User: I have a cupredoxin domain-containing protein from an unclassified *Nonomuraea* as the target, and an antibody Fv as the starting binder. Here are the sequences.
Target: MINVTVNEFSFVIAKRDLAAGTYTFMIDNVGSAPHAMALEGPAVGTQQSDVVDGGKQTEWTVTLQAGTYEVWCPVGNHRAQGMETTLTVK
Starting binder: VH: EVKLDETGGGLVQPGRPMKLSCVASGFTRNSYGINWVRQSPEKGLEWVAQIVSADDETETYYSDSVKGRFTISRDDSKSSVYLQMNNLRAEDMGIYYCTSNYDEGDYWGQGTLVTVSA VL: DVVMTQTPLSLPVSLGDQASISCRSSQSVVDINGYSYLHWYLQKPGQSPKLLIYKASNRASGVPDRFSGSGSGTDFTLKISRVEAEDLGVYFCSQALEAPPTFGGGTKLEIK

This is the structural model for those sequences.
């Protein structure tokens, strides 16, 4: 289980040193706007969590192979406002 | 249950500083967000600033109208969030609320009045 | 920023009347899943705003069913089917899809 805190417009990922494997992200939205976590990388097409309203949480299970993943919020214009990051899996 | 109580408002001359406090309790997780929202007759409700706590990390965000003049901060030992307002202007006057959307709630304090008068 | 425009600014009514308040956003406040992140607040005299309707049409806990919200995209309406004295105050719409959250200018519901 990896804690991810989201707001306008960032991801705070509690553990970023990941080995290949299956992970459950606990996504906690402490902002006011809805957010979601989208992820795309090598050998993995785009995957996306449920949308999380402000003050709510969701769990999202994903299997990751080694590689560098783009992570962003697909809600509204949030990515364009800076809601994106990268995640490296070894 | 989340409770938010604002203090520190009052009369201030233009260009002078003032510090607002929000006593914030009832957060059961280490991750939460607190906002300041102000209300004036001329501009209505305006978001001012946000502080986000996520374990050992703190992030702060400001509206363009206050950026560089206001600083939001927290003191967990006092369950408090602060808004340091420097170089106050007439357009900054209004009732200041602290707010949060924690755990499916929509929480607003009672507000504290800031009057900026020459 | 997303501009929220409310009409009317003042709405005088008699008790028992129906009231209707309009809110328009400068851009869509609908997320990718079709939910409108448009909320309505009531501020009674001397109080802070209180959430009344969330996501355009959902009543907050404890809100009577005489309050209803409708609309989508950029045009939204709040209706009160039979105004009671406790309904008097200022109504604000807000959008929470994009940061910063932004608010309409308010509609004062008052007795004729």
């Amino acid at each position: 289980m990896i804690n991810v805190t989201v707001n306008e417009f960032s991801f705070v990922i509690a553990k970023r040193d990941l080995a290949a494997g299956t992970y459950t992200f606990m996504i906690d939205n402490v902002g006011s706007a809805p957010h979601a976590m989208a992820l795309e990388g090598p050998a993995v097409g785009t995957q996306q969590s449920d949308v999380v309203d402000g003050g709510k949480q969701t769990e999202w299970t994903v299997t990751l192979q080694a590689g560098t993943y783009e992570v962003w919020c697909p809600v509204g214009n949030h990515r364009a406002q800076g809601m994106e990051t990268t995640l490296t899996v070894k | 249950e989340v409770k938010l109580d604002e203090t520190g408002g009052g009369l201030v001359q233009p260009g002078r500083p003032m510090k607002l406090s929000c006593v914030a309790s009832g957060f059961t997780r280490n991750s939460y967000g607190i906002n300041w929202v102000r209300q004036s007759p001329e501009k209505g409700l305006e978001w001012v600033a946000q502080i986000v706590s996520a374990d050992d990390e703190t992030e702060t965000y400001y509206s363009d109208s206050v950026k560089g003049r206001f600083t939001i901060s927290r003191d967990d030992s006092k369950s408090s969030v602060y808004l340091q307002m420097n170089n106050l202007r007439a357009e900054d006057m209004g009732i200041y609320y602290c707010t949060s959307n924690y755990d499916e709630g929509d929480y607003w304090g009672q507000g504290t009045l800031v009057t900026v008068s020459a | 920023d997303v501009v929220m425009t409310q009409t009317p600014l003042s709405l005088p009514v008699s008790l028992g009347d129906q009231a209707s308040i309009s809110c328009r956003s400068s851009q869509s406040v609908v997320d990718i899943n079709g939910y409108s992140y448009l909320h309505w607040y009531l501020q009674k005299p001397g109080q802070s705003p209180k959430l009344l309707i969330y996501k355009a049409s959902n009543r907050a806990s404890g809100v009577p069913d005489r309050f209803s919200g409708s609309g989508s995209g950029t045009d939204f309406t709040l209706k009160i089917s039979r105004v009671e004295a406790e309904d008097l105050g200022v109504y604000f719409c807000s959008q929470a899809l994009e940061a910063p959250p932004t608010f309409g200018g308010g509609t004062k519901l008052e007795i004729k």
Where does the antibody sit?

Expert: Cupredoxins are small beta-barrel proteins, typically copper-binding, and this antibody is modelled across one face. HC covers strand residues T5, N7, S10 and V12, plus D28, V30 and the G55-K56-Q57 stretch. LC covers P34, D53 and the N77-H78 region, reaching Q81 and also E8 and F9. Numbering simply runs along each chain as shown. The structures and the effects of changes are all computed: a prediction model judges each interface, and no experiment has confirmed any of it.

User: Start with HC D55E. What does D55 do?

Expert: D55 sits in CDR-H2 and makes only light contact with target A14. The change is expected to help, so D55E joins the current lead. E55 now lies against A14 and hydrogen-bonds to N3. The charge is the same and the side chain is one carbon longer, so extra reach is the likely reason.

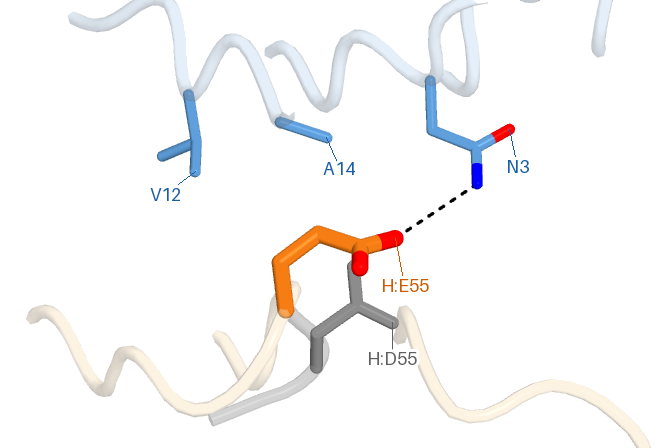
HC D55E, with the old side chain in gray, the new one in orange and target residues N3, V12 and A14 in blue. Throughout, dashed lines are the polar contacts of just the one model drawn; the text goes by what most predictions agree on, which may be fewer bonds.

User: Close by in CDR-H2 is V52. What about HC V52I?

Expert: V52 rests against target N7 and V30, a small greasy contact. V52I is expected to hurt, and the current lead keeps V52. I52 still touches both N7 and V30, but the surroundings shift: HC Y61 trades its hydrogen bond to S10 for one to N7, HC Q50 loses its bond to N7, and the backbone pairing of HC N101 with G55 disappears. HC R29 and E59 each pick up a hydrogen bond, yet the balance is still unfavorable. Perhaps the added bulk is poorly accommodated here.

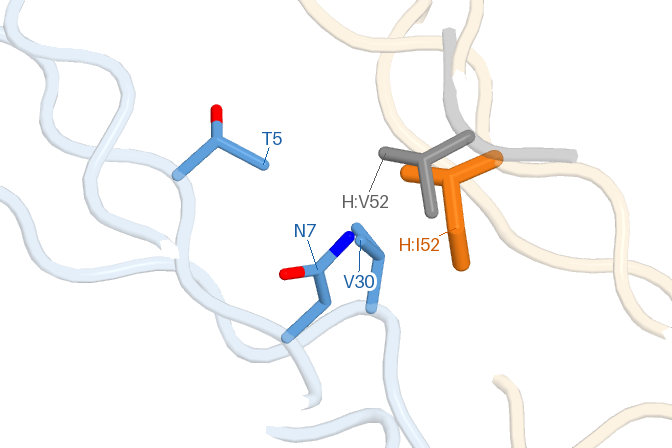
HC V52I beside target residues T5, N7 and V30.

User: Now the light chain. What does L97 touch, and how does LC L97V do?

Expert: L97, in CDR-L3, lays its side chain on target P34, while its backbone hydrogen-bonds to H78. L97V is expected to hurt badly, so it is dropped. The model cannot place V97 reliably against the target, so there are no new contacts to read. Valine is greasy too, but shorter, and may fill the space by P34 less well.

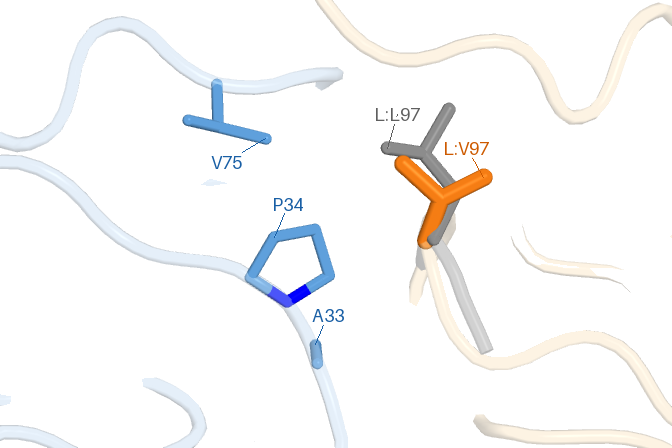
LC L97V near target residues A33, P34 and V75.

User: Back on HC, consider E59S.

Expert: E59 is in CDR-H2 and hydrogen-bonds to target S10. Swapping it for serine is expected to make practically no difference, and the current lead stays as it is. S59 has no lasting contact with the target. The bond from E59 to S10 therefore seems to be worth little in the prediction.

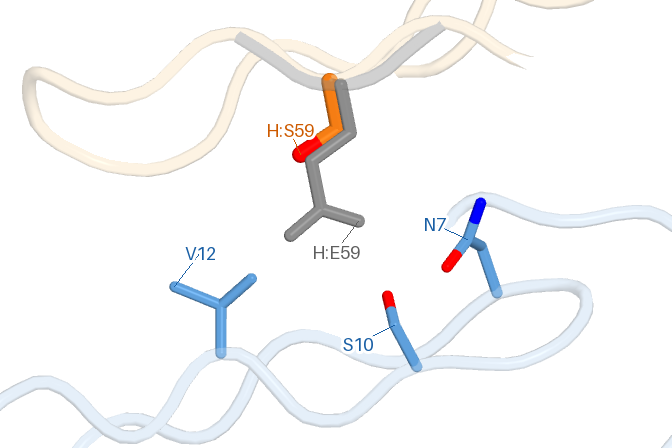
HC E59S by target residues N7, S10 and V12.

User: What about a double change, HC E57F + LC Y37M?

Expert: HC E57, in CDR-H2, only grazes target V12. LC Y37, in CDR-L1, does more: it lies against P34 and D53 and hydrogen-bonds to D53. Together the two changes are expected to hurt a great deal, and neither is kept. Neither F57 nor M37 gets a trustworthy placement. Methionine cannot replace the tyrosine hydroxyl's hydrogen bond, which may matter, but the pair was only judged together, so the damage can't be assigned to either change.

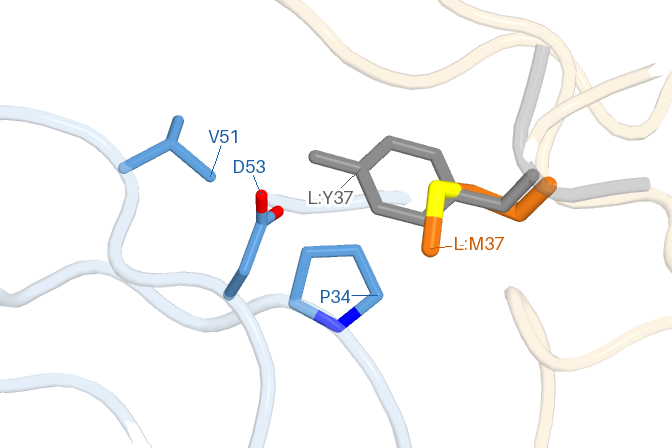
LC Y37M, one half of the double change, with target residues P34, V51 and D53.

User: HC R29 looks like a charged contact. What happens with R29P?

Expert: It is one: R29, in CDR-H1, forms a salt bridge with target D28 and also lies along Q57. R29P is expected to hurt, though less severely than the last design, and R29 stays. The model has no dependable position for P29. Proline carries no charge, so it cannot answer D28, and that is the likeliest cause.

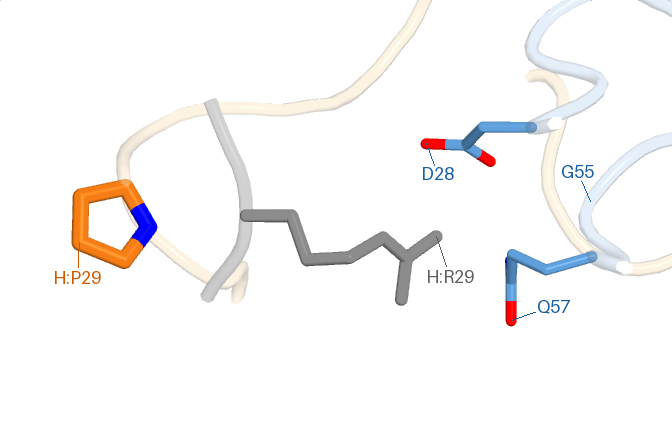
HC R29P laid onto the earlier design's pose, with target residues D28, G55 and Q57.

User: And LC E98T?

Expert: E98 is in CDR-L3. It hydrogen-bonds to the backbone of target N77, rests on that same residue, and hydrogen-bonds to Q81. The change to threonine is expected to hurt strongly, so E98 remains in the current lead. T98 cannot be placed with any certainty. Threonine is shorter and uncharged, and probably can't span both partners.

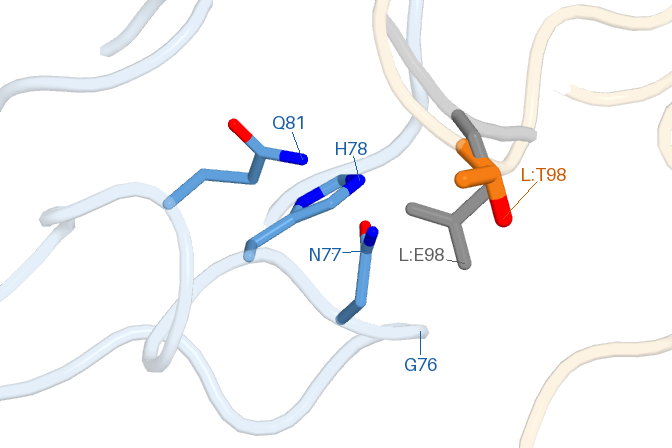
LC E98T around target residues G76, N77, H78 and Q81.

User: LC N33 seems less involved. Would N33Y give it more to do?

Expert: N33, in CDR-L1, has just a faint contact with target V51. Even so, N33Y is expected to hurt severely, and the current lead is unchanged. Y33 has no reliable placement, so the contacts don't explain the result. Tyrosine is much larger than asparagine, and a lack of room is one possibility.

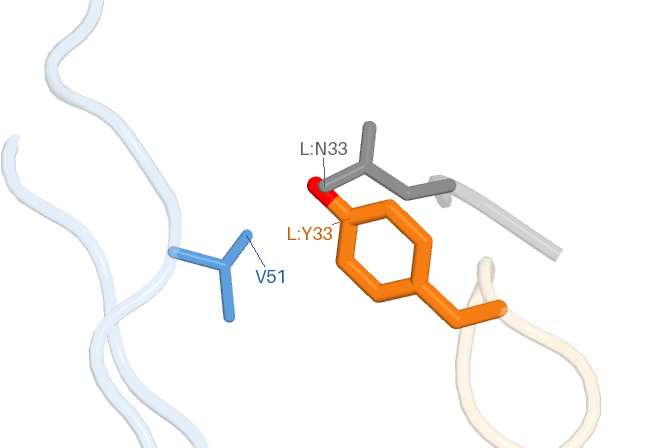
LC N33Y near target residue V51.

User: Return to HC position 59, this time with E59L.

Expert: The starting point is again E59 and its hydrogen bond to target S10. E59L is expected to help greatly, and it becomes part of the current lead. The visible contacts are modest: L59 lightly touches S10 and V12, and the backbone pairing between HC N101 and G55 is lost. They don't account for so large a gain. Since serine also removes the charge without any benefit, a greasy side chain near V12 is a better guess than loss of charge alone.

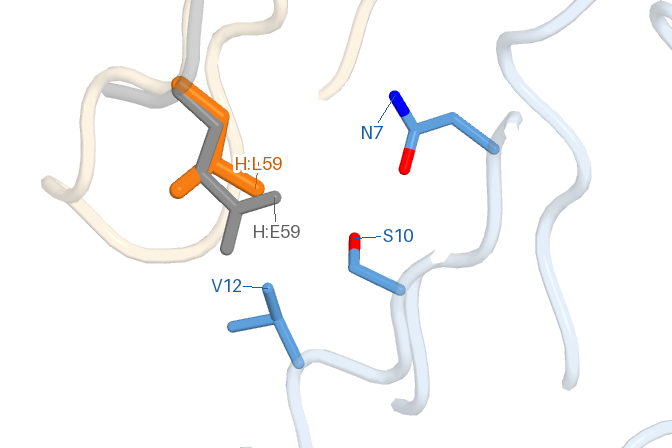
HC E59L with target residues N7, S10 and V12.

User: Next, LC A99G. What is A99 doing?

Expert: A99, in CDR-L3, sits against target E8 and F9. Trimming it to glycine is expected to help, so G99 is carried forward. G99 has only slight contact with F9 and Q81, so less is touching than before. The contacts don't show why this is better; relief of crowding is possible, but unproven.

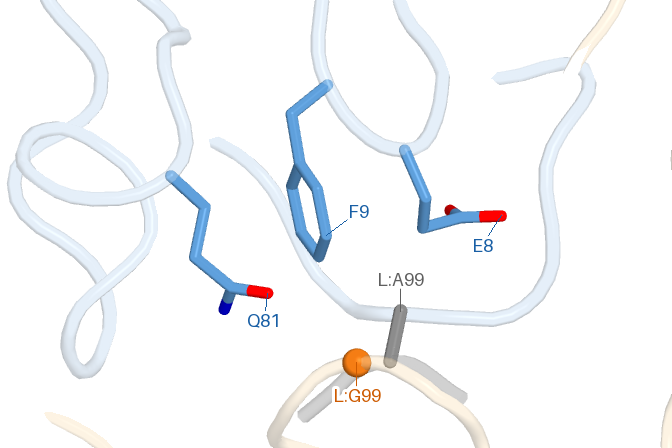
LC A99G by target residues E8, F9 and Q81.

User: LC L97 has been tried as valine. What about L97K?

Expert: As before, the L97 side chain covers target P34 and its backbone bonds to H78. L97K is expected to hurt badly, and leucine stays. K97 keeps the backbone bond to H78 but loses P34. Elsewhere, HC Q50 loses its bond to E8, HC N101 its bond to S32, and LC I32 its contact with V51. The backbone bond is evidently not enough by itself; a charged lysine is probably a poor substitute for a greasy side chain beside proline.

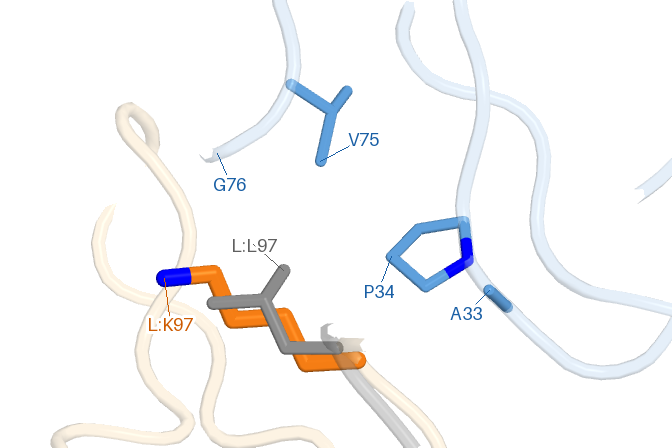
LC L97K with target residues A33, P34, V75 and G76.

User: What if HC L59E puts the original glutamate back into the current lead?

Expert: L59 makes light contacts with target N7, S10 and V12. Reverting it is expected to hurt a lot, so L59 is retained. E59 keeps only a weak touch on V12, while HC E55 regains its hydrogen bond to N3, which doesn't compensate. This mirrors the earlier gain and again suggests that a greasy residue suits this spot better than a charged one.

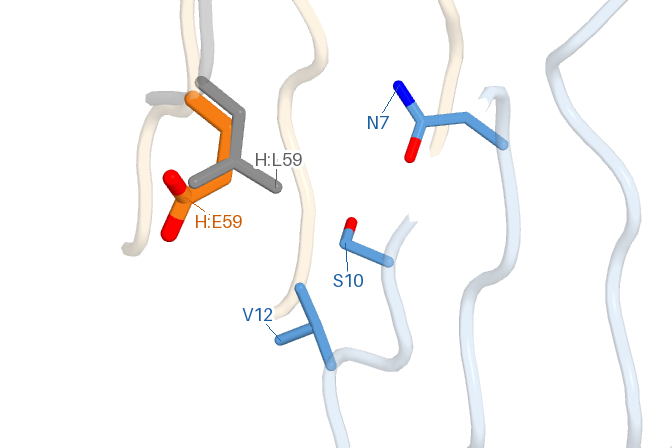
HC L59E beside target residues N7, S10 and V12.

User: And HC R29L, keeping some bulk but no charge?

Expert: R29 still holds its salt bridge with target D28. R29L is expected to hurt severely, and the arginine stays. L29 has no stable contact with the target. HC Y32 moves in to hydrogen-bond with Q57 and the backbone of G55, but HC S31, Q50 and N101 lose their bonds to T5, N7 and S32. Like proline, leucine cannot pair with D28, so the positive charge appears to be what counts.

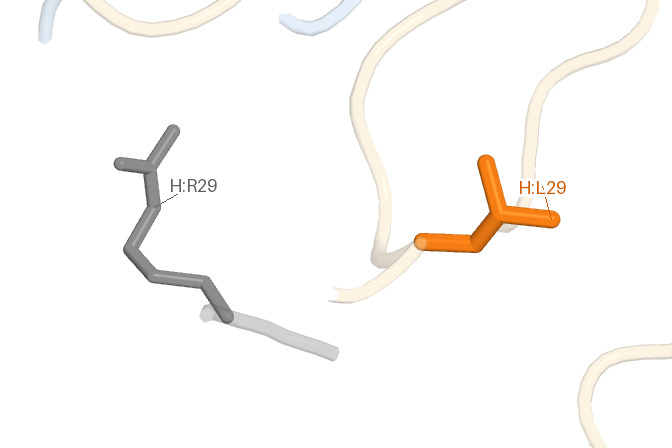
HC R29L, with the old binder laid onto the new pose and no target residue close enough to draw.

User: LC K55 also faces an acid. How does K55Y compare?

Expert: K55, in CDR-L2, rests on target D53 and forms a salt bridge with it. K55Y is expected to hurt strongly, so lysine remains. Y55 still touches D53 and even hydrogen-bonds to it, but the salt bridge is gone. LC Y37 also loses its packing against D53, and LC I32 its contact with V51. Opposite an acid, a neutral hydrogen bond is probably a weaker substitute for a positive charge.

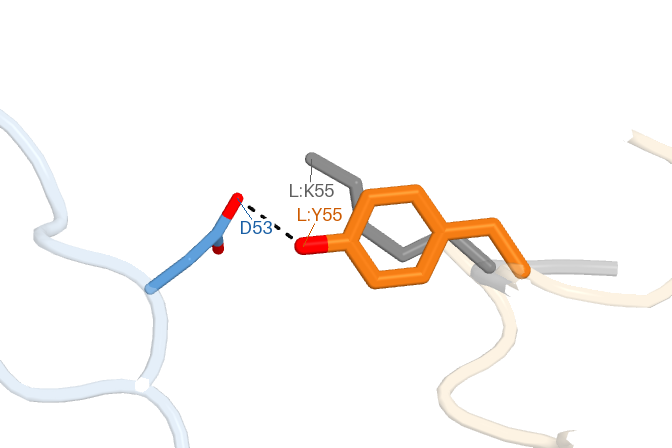
LC K55Y at target residue D53.

User: Now another pair, HC D103N + LC P101R.

Expert: HC D103, in CDR-H3, pairs backbone to backbone with target G55, while LC P101, in CDR-L3, has no lasting contact. The pair is expected to help, and both changes enter the current lead. N103 keeps the pairing with G55, and LC R101 comes lightly against S32. Nearby, HC E104 gains a salt bridge with K56, and HC N101 shifts its packing from S32 to G54. Because the changes arrive together, the benefit can't be divided between them.

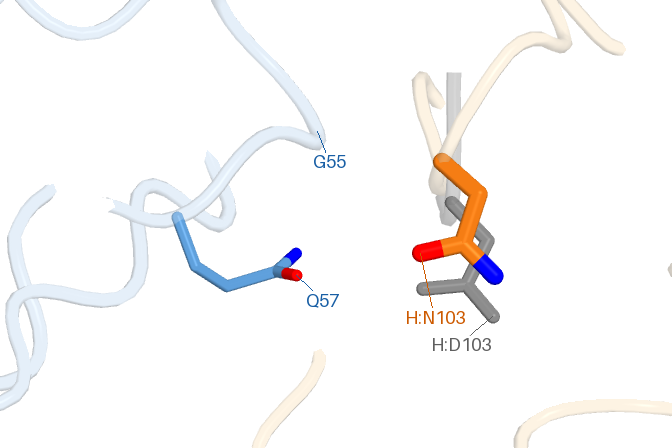
HC D103N, one half of the pair, with target residues G55 and Q57.

User: What about HC N101S?

Expert: N101, in CDR-H3, hydrogen-bonds to target S32 and lies against G54. N101S is expected to leave things essentially level, so the current lead keeps N101. S101 still sits on G54 but has no bond to S32. That bond seems to add little here.

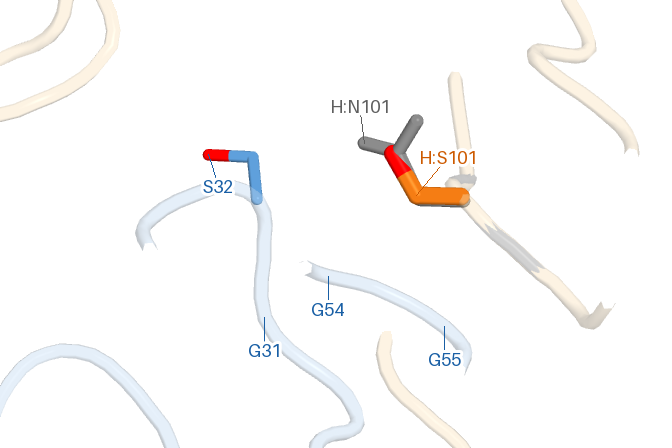
HC N101S near target residues G31, S32, G54 and G55.

User: So which design is best overall?

Expert: It is the start plus HC D55E + E59L + D103N and LC A99G + P101R, and it is predicted to be far better than the starting binder.
Best design: VH: EVKLDETGGGLVQPGRPMKLSCVASGFTRNSYGINWVRQSPEKGLEWVAQIVSAEDETLTYYSDSVKGRFTISRDDSKSSVYLQMNNLRAEDMGIYYCTSNYNEGDYWGQGTLVTVSA VL: DVVMTQTPLSLPVSLGDQASISCRSSQSVVDINGYSYLHWYLQKPGQSPKLLIYKASNRASGVPDRFSGSGSGTDFTLKISRVEAEDLGVYFCSQALEGPRTFGGGTKLEIK

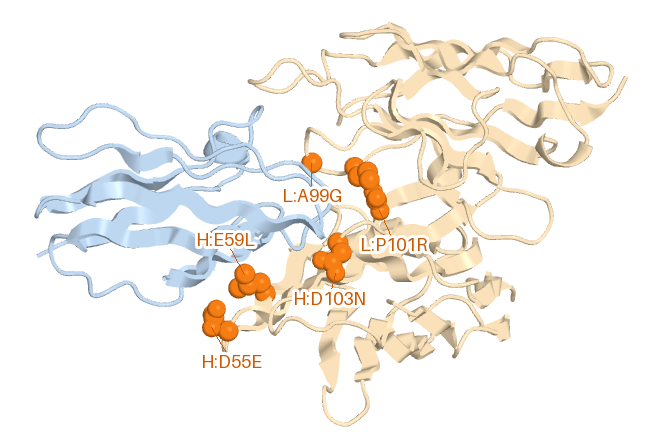
The whole complex, with the target in pale blue, the binder in pale orange and the side chains that differ from the start as orange spheres.

User: What does this target seem to want from a binder?

Expert: The predictions favor positive charges opposite its acids: arginine at HC 29 for D28, and lysine at LC 55 for D53. Uncharged replacements at either place are expected to hurt. They favor leucine at LC 97 over P34, where both shorter valine and charged lysine do badly, and glutamate at LC 98, reaching N77 and Q81.

In CDR-H2, position 59 favors leucine near V12, with serine no better than glutamate. Position 55 favors the longer acid, and position 52 prefers valine to bulkier isoleucine. At LC 99, small glycine is favored over alanine, for reasons the contacts leave open. Avoid tyrosine at LC 33.

Some lessons stay tentative. LC Y37 looks useful for its contacts with P34 and D53, but it was only changed alongside HC E57. HC N103 and LC R101 are supported only as a pair. HC 101 tolerates either asparagine or serine.